Q: A phenylalanine on one of the target's helices is surrounded by framework and CDR3 side chains of a nanobody. The target is an ArsD family arsenic metallochaperone from Listeria booriae.

Target sequence: MIKLTFFLDSRDSLKQSDEVELELFNSIFDKEFQESYLFVKEEQIVLDAFYLEDSLEPFLKNDEVIRLLKKDGSKALPITLQGEEIISTKKLPSVDDFSKIFDMGISVQYSDEG

Starting nanobody: DVQLVESGGGLVQPGGSLRLSCAASGRTGSIISMGWFRQAPGKEREFIGAIFLRTGLIYYALSEKGRFTISRDNSKNTLYLQMNSLRPEDTAVYYCAALARRPYTDGVEHYWGQGTLVTVSS

Folding the sequences together gives this model.
Amino acid sequence: MIKLTFFLDSRDSLKQSDEVELELFNSIFDKEFQESYLFVKEEQIVLDAFYLEDSLEPFLKNDEVIRLLKKDGSKALPITLQGEEIISTKKLPSVDDFSKIFDMGISVQYSDEG
Amino acid sequence: DVQLVESGGGLVQPGGSLRLSCAASGRTGSIISMGWFRQAPGKEREFIGAIFLRTGLIYYALSEKGRFTISRDNSKNTLYLQMNSLRPEDTAVYYCAALARRPYTDGVEHYWGQGTLVTVSS
Repeated sequence: MIKLTFFLDSRDSLKQSDEVELELFNSIFDKEFQESYLFVKEEQIVLDAFYLEDSLEPFLKNDEVIRLLKKDGSKALPITLQGEEIISTKKLPSVDDFSKIFDMGISVQYSDEG
Repeated sequence: DVQLVESGGGLVQPGGSLRLSCAASGRTGSIISMGWFRQAPGKEREFIGAIFLRTGLIYYALSEKGRFTISRDNSKNTLYLQMNSLRPEDTAVYYCAALARRPYTDGVEHYWGQGTLVTVSS
């Protein structure tokens, strides 16, 4: 089981993320992608995403996230945890981060014809 | 129902290249992802790579990183596997697979092609 938790600022600020990293983020939250991953890797993905613009309460339940927020303010976000371990701060996880998390080589088909 | 037909297998020398094709037909609009697997005699089936059709995200087994490339045509009904730097250990039957939505109930269903034999021999 792969468990990822995303602590995010706002949906508008998320849209300003790197285009490839945002596309990966959107893909893993797609239930049909999660079914495809289960089919090929036989592993479930459990995801949570919390937005500061919605509620502070989920952030308050995590001591390390709160510590980072007190240090850097909203500029600490996004913060991503795998289980209890912080794997990325101030940005979404990179392609390499996701590749390690999912134990797969990852690319995005980006162009028309070959 | 979805039908998958592989083609492009054959005999190739070590170091050579080969491109496999998988044509999908039937309820192709229900396909979520398509991928390639292979099975050598006496071994378990091995995942090679897949594409998530909604976003074009491609993912590979790490053991195949760098030698094999998955792509599809713009119609999204044909999946390709480009295999480079082939080795005798790549000899196997290669299968195309698809994950699709069920037509009338919740859930997903797997579809498999008949397989195409790739032989890499010196």

How do the two fit together?

A: All structures and effects on binding here are a model's predictions, untested by any assay. Numbering runs sequentially along each chain, not by an antibody scheme. That phenylalanine is target F39, met by binder F37, A97, L99, H110 and W112. Nearby, CDR2 covers target F33, reaches the acidic D30 and E32, and pairs its backbone with the target strand around S107.

Q: What do T55F and R101H do to the binder?

A: They are predicted to be tolerated, leaving the parent sequence, the best design so far, unchanged. In CDR2, F55 trades a hydrogen bond with target S27 for broader packing against E23, N26, S27 and D30. In CDR3, H101 replaces a salt bridge to target E32 with a hydrogen bond. Gains and losses may cancel.

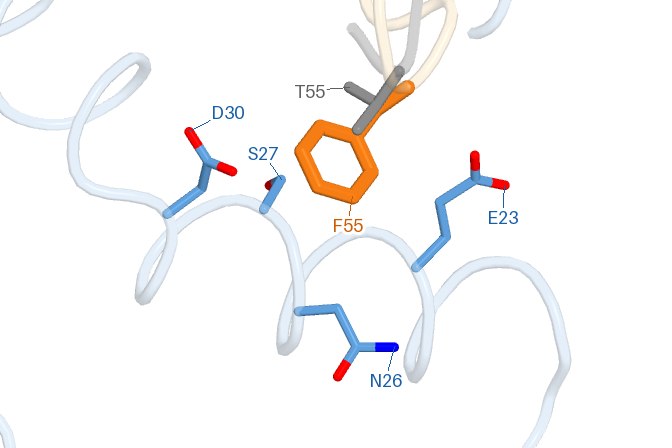
T55F, with the old side chain gray, the new one orange and target E23, N26, S27 and D30 blue. These views use one predicted model apiece and draw its polar contacts as dashes; the description keeps to bonds found in a majority of the models.

Q: And T55Y with A97M?

A: This variant is predicted to be harmless, but is not kept. Y55 lies against target N26 and S27 without threonine's hydrogen bond. M97 touches target F39 as alanine does, while binder F37 loses that contact, so the longer side chain may just redistribute the packing.

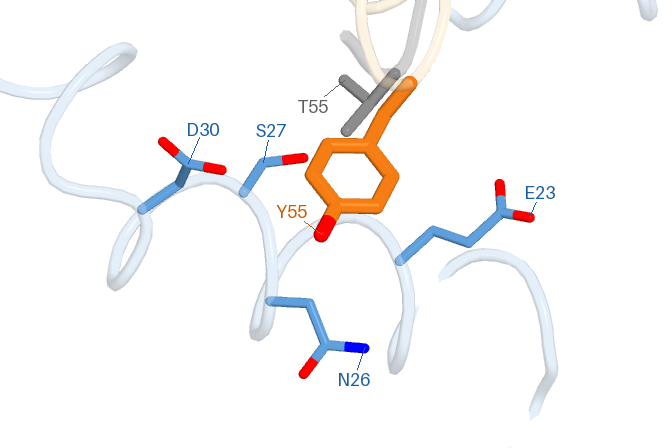
T55Y beside target E23, N26, S27 and D30.

Q: What about H110S alone?

A: It is expected to enhance affinity and enters the parent sequence. At this CDR3 position, serine still touches target F39. No new contact explains the gain, and binder Y59 even loses its hydrogen bond to target S36. Possibly a smaller residue lets the target's ring settle more comfortably.

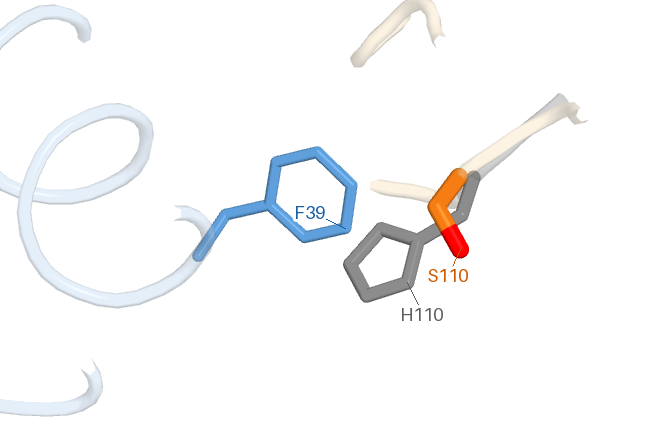
H110S next to target F39.

Q: How does L99I with S110R fare?

A: It is predicted to be severely damaging, so the parent sequence stands. I99 keeps target S36 and F39 but loses E35, and binder A97 comes away from F39. R110 still touches that ring. A long, charged residue or isoleucine's branch near the backbone could disturb the fit, but the two effects cannot be separated.

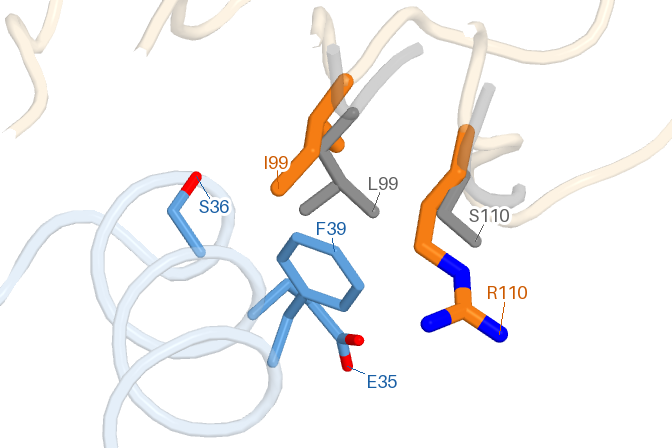
L99I and S110R with target E35, S36 and F39.

Q: What happens with L57I and I58K in CDR2?

A: The predicted effect is neutral, and neither is carried forward. I57 meets target L24 and F33, as leucine does. K58 keeps the backbone hydrogen bond to target S107 and adds a salt bridge to E113. Such a charge pair may earn little when water competes for both partners.

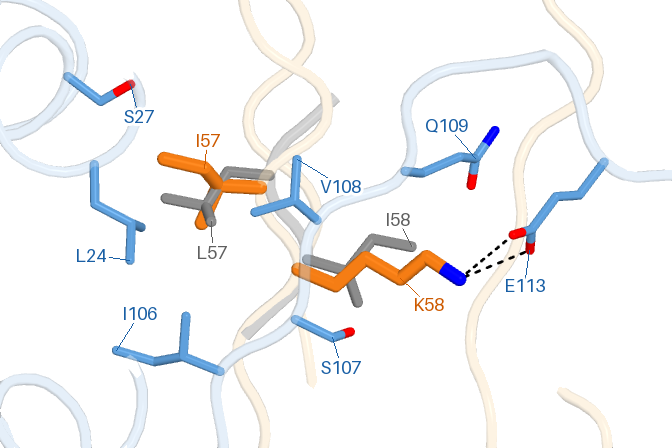
L57I and I58K among target L24, S107, Q109 and E113.

Q: Suppose I32N is combined with S110L?

A: That is expected to reduce affinity sharply, and is dropped. N32 in CDR1 still touches target E32, and L110 touches F39, but binder A97 and L99 both lose F39. Leucine may crowd its neighbours off the ring, although the more polar residue at binder position 32 could also be responsible.

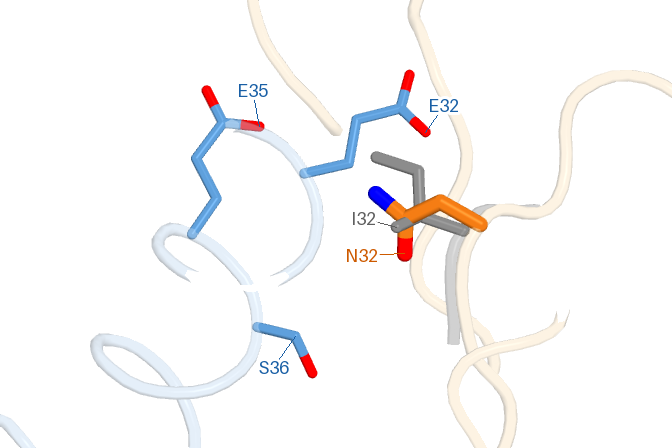
I32N near target E32, E35 and S36.

Q: What does G56S do?

A: It is predicted to be tolerated, and the parent sequence keeps glycine. Serine preserves CDR2's backbone pairing with target Q109 and adds hydrogen bonding to E23, while binder L57 loses target F33. The new polar contacts seem to bring no net benefit.

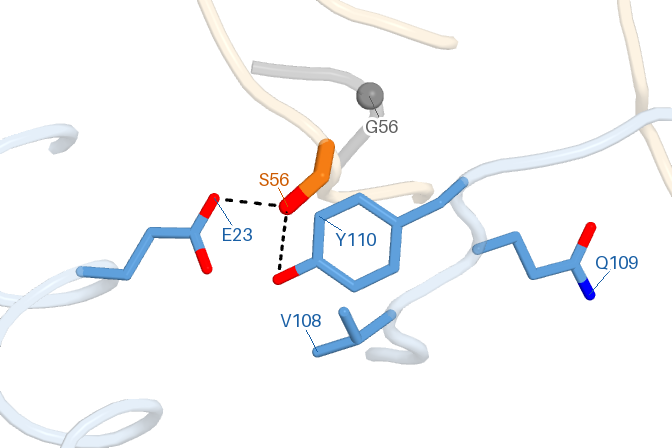
G56S with target E23, V108, Q109 and Y110.

Q: And the binder swaps L53R and V108Y?

A: The variant is about level by the score and is not retained. Neither leucine nor arginine at CDR2 position 53 holds a lasting contact with the target. In CDR3, Y108 extends valine's packing on target E35 to E32, but binder L99 loses target S36.

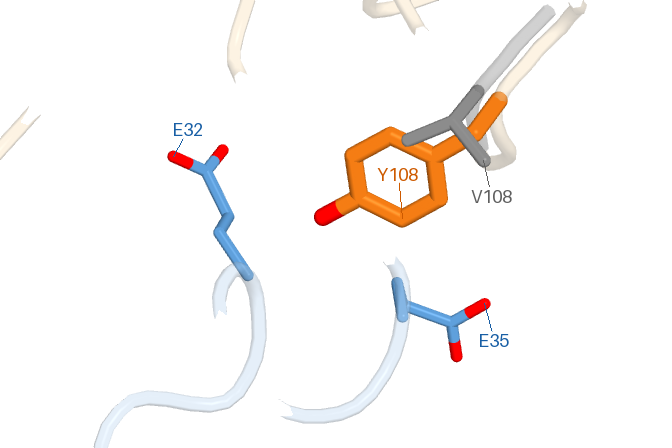
Binder V108Y beside target E32 and E35.

Q: How about F52V together with L57I?

A: The pair is predicted to be advantageous, and both join the parent sequence. V52 gives up target D30 but keeps E32 and F33. I57 retains target L24 and F33 while also reaching S27 and V108. Removing the bulky ring may let CDR2 sit closer. L57I also appears in a neutral variant, but neither swap is seen alone, so the credit belongs to the pair.

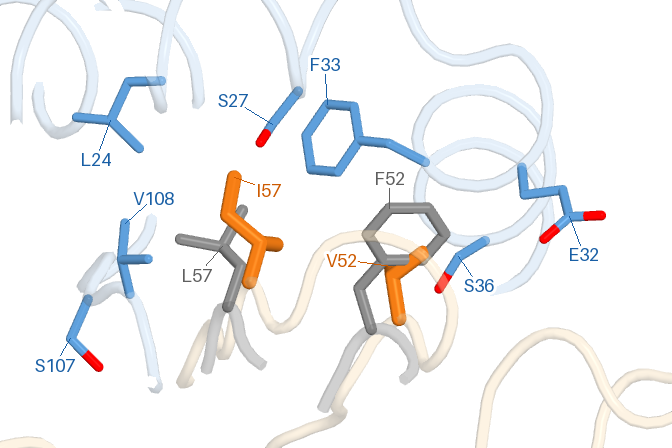
F52V and L57I against target L24, S27, E32, F33 and V108.

Q: What comes of Y59W with R101I?

A: The predicted effect is negative, and both are discarded. In the parent sequence, Y59 hydrogen-bonds to target S36 and the backbone of Y37. Tryptophan loses those bonds and packs among target F33, Y37, F102, M104 and I106. I101 gives up salt bridges to target E32 and E35, and binder D106 loses its bridge to K31. The missing charge pairs are a plausible cause, though tryptophan's bulk may contribute.

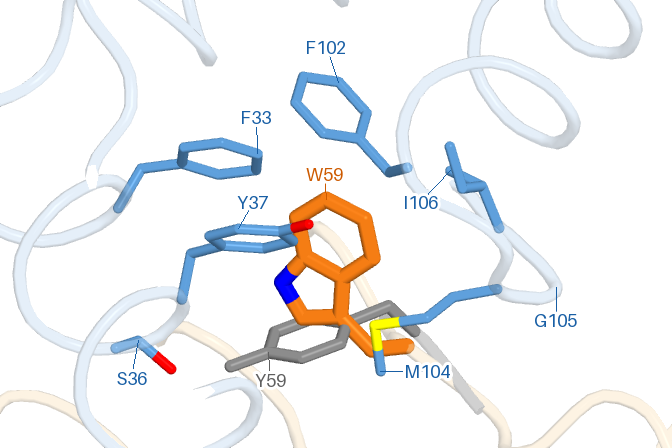
Y59W among target F33, S36, Y37, F102, M104 and I106.

Q: What if G56S comes with L99S?

A: That variant is far inferior by the score and is set aside. S56 keeps the backbone bond to target Q109. S99, however, only grazes target F39, whereas leucine rests on both F39 and E35. Since G56S alone is tolerated in an earlier parent sequence, lost hydrophobic cover at binder position 99 is the likelier cause.

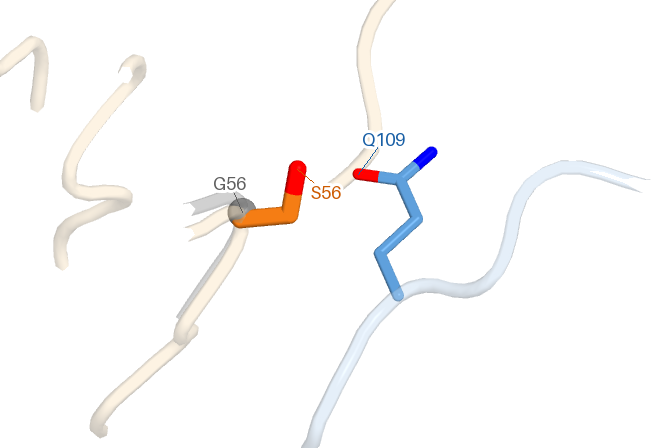
G56S beside target Q109.

Q: And L99I with S110K?

A: These are predicted to be harmful, so the parent sequence is unchanged. I99 still meets target E35 and F39, and K110 meets F39, but binder R101 loses its salt bridge to target E32. Both variants pairing I99 with a long, basic residue at 110 fall behind, suggesting that simply touching the ring is not enough.

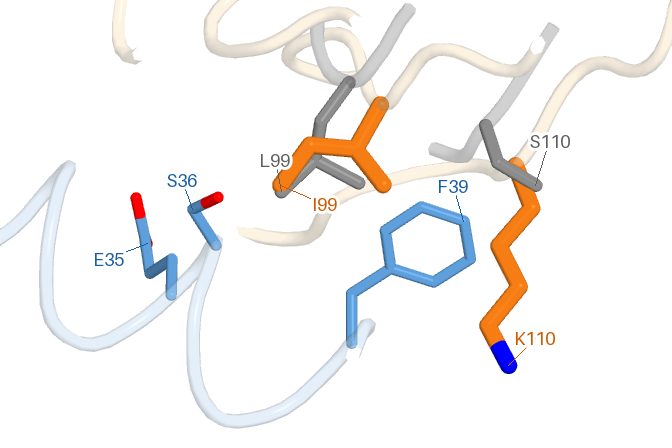
L99I and S110K with target E35, S36 and F39.

Q: What is the effect of V52A by itself?

A: It is expected to reduce affinity, so valine stays. Alanine keeps target F33 but no longer reaches E32. As this swap is isolated, it suggests that valine's extra methyl groups fill useful space against the helix.

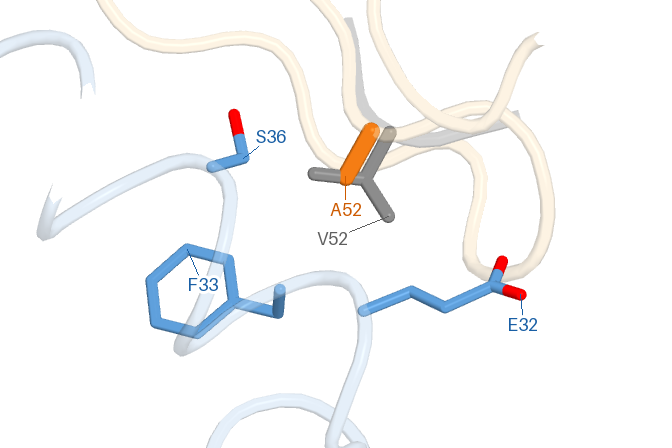
V52A near target E32, F33 and S36.

Q: How do V52R and R54Y compare with the parent sequence?

A: Their predicted effect is strongly negative, and neither is kept. R52 forms a salt bridge with target D30 and lies against E32 and F33. Y54 has no stable contact, forfeiting arginine's bridges to target D30 and E32, and binder S33 loses its hydrogen bond to target S36. Relocating the positive charge apparently fails to replace R54, and may also crowd position 52.

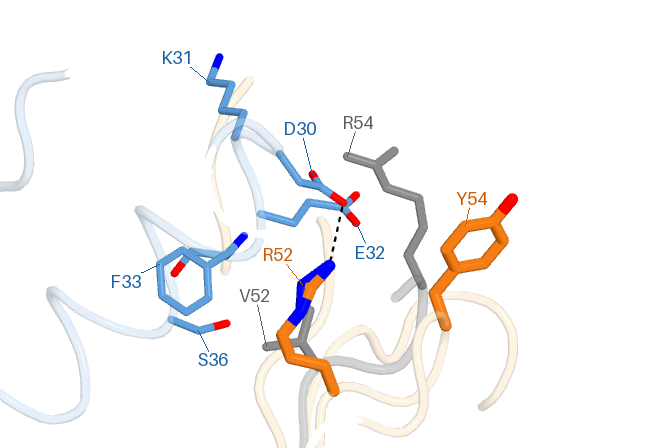
V52R and R54Y with target D30, K31, E32, F33 and S36.

Q: What about D106P and S110T in CDR3?

A: The variant is inferior by the score and goes no further. Proline removes the salt bridge to target K31 and restricts the loop's backbone, while T110 keeps touching target F39. The lost charge pair is the more visible explanation, but threonine's added methyl cannot be excluded.

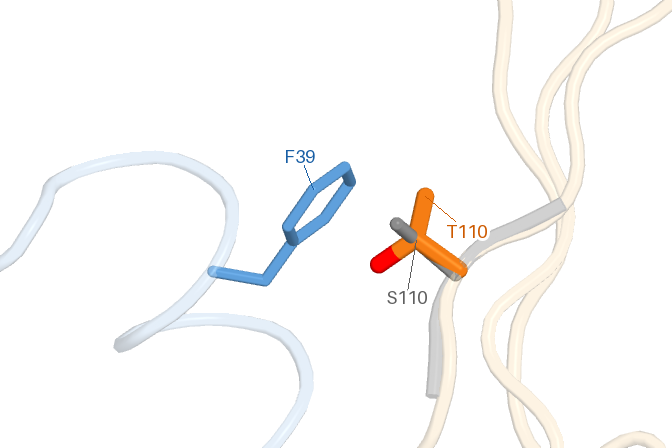
S110T next to target F39.

Q: And G56Y?

A: It is predicted to be harmless, without displacing the parent sequence. Tyrosine maintains the backbone bond to target Q109 and adds packing against target Y110. With serine also tolerated on its own, this position seems to have room for a side chain but little use for one.

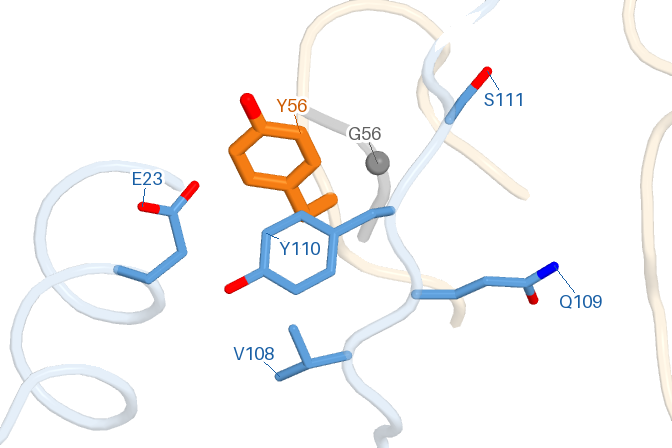
G56Y beside target E23, V108, Q109, Y110 and S111.

Q: What do T55V and Y59V give?

A: Together they are predicted to be helpful, and both are adopted. V55 lies against target S27 and D30 like the similarly shaped threonine, which makes no hydrogen bond to the target in this parent sequence. V59 keeps only target M104, shedding tyrosine's hydrogen bonds and other packing. The contacts do not explain the gain. Burying fewer hydroxyl groups might help, but neither swap can be credited alone.

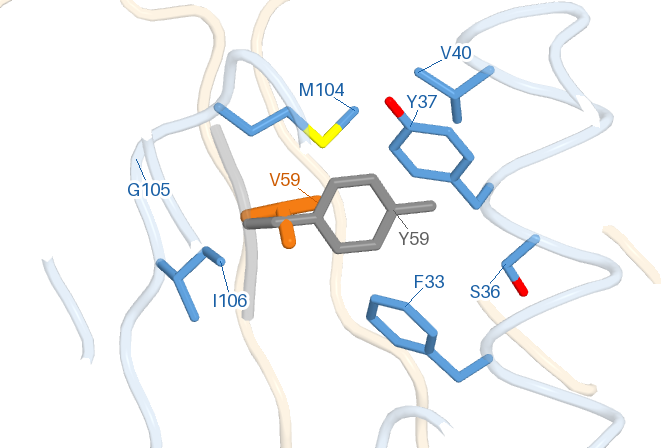
Y59V with target F33, S36, Y37, V40 and M104.

Q: Which design is best overall?

A: The one carrying F52V, T55V, L57I, Y59V and H110S. It is far superior to the start by the score, and its interface is predicted with confidence.

Its sequence: DVQLVESGGGLVQPGGSLRLSCAASGRTGSIISMGWFRQAPGKEREFIGAIVLRVGIIVYALSEKGRFTISRDNSKNTLYLQMNSLRPEDTAVYYCAALARRPYTDGVESYWGQGTLVTVSS

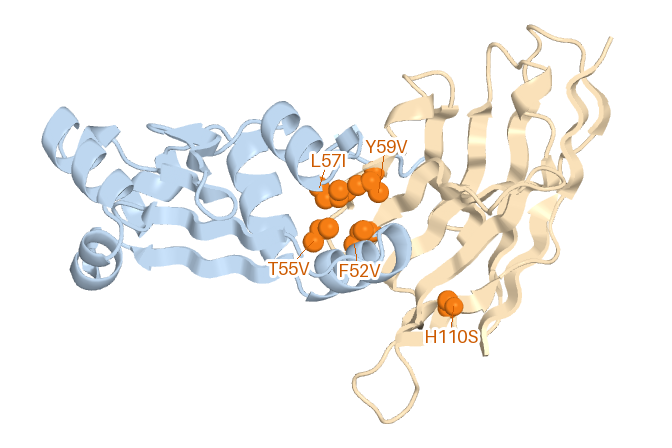
The whole final complex, with the target pale blue, the binder pale orange and side chains that differ from the start as orange spheres.

Q: What does this target want from a binder?

A: The predictions favor a hydrophobic cradle for target F39, built from binder F37, L99 and W112, with a small serine at 110. Over target F33 they favor medium, branched side chains, V52 and I57. Valines at binder positions 55 and 59 are preferred as a pair, with V59 joining F47 and L62 on target M104. The backbone of binder I58 and Y60 pairs with the target strand at S107 and G105.

They also favor complementary charges: binder R54 with target D30 and E32, R101 with E32 and E35, and D106 with K31. Shrinking binder position 52 to alanine is disfavored. So, on the evidence of combined swaps, are replacing L99, enlarging S110 and stripping out those salt bridges, although histidine at 101 is tolerated in the starting design. Extra aromatic bulk at binder positions 55, 56 or 108 brings no predicted advantage.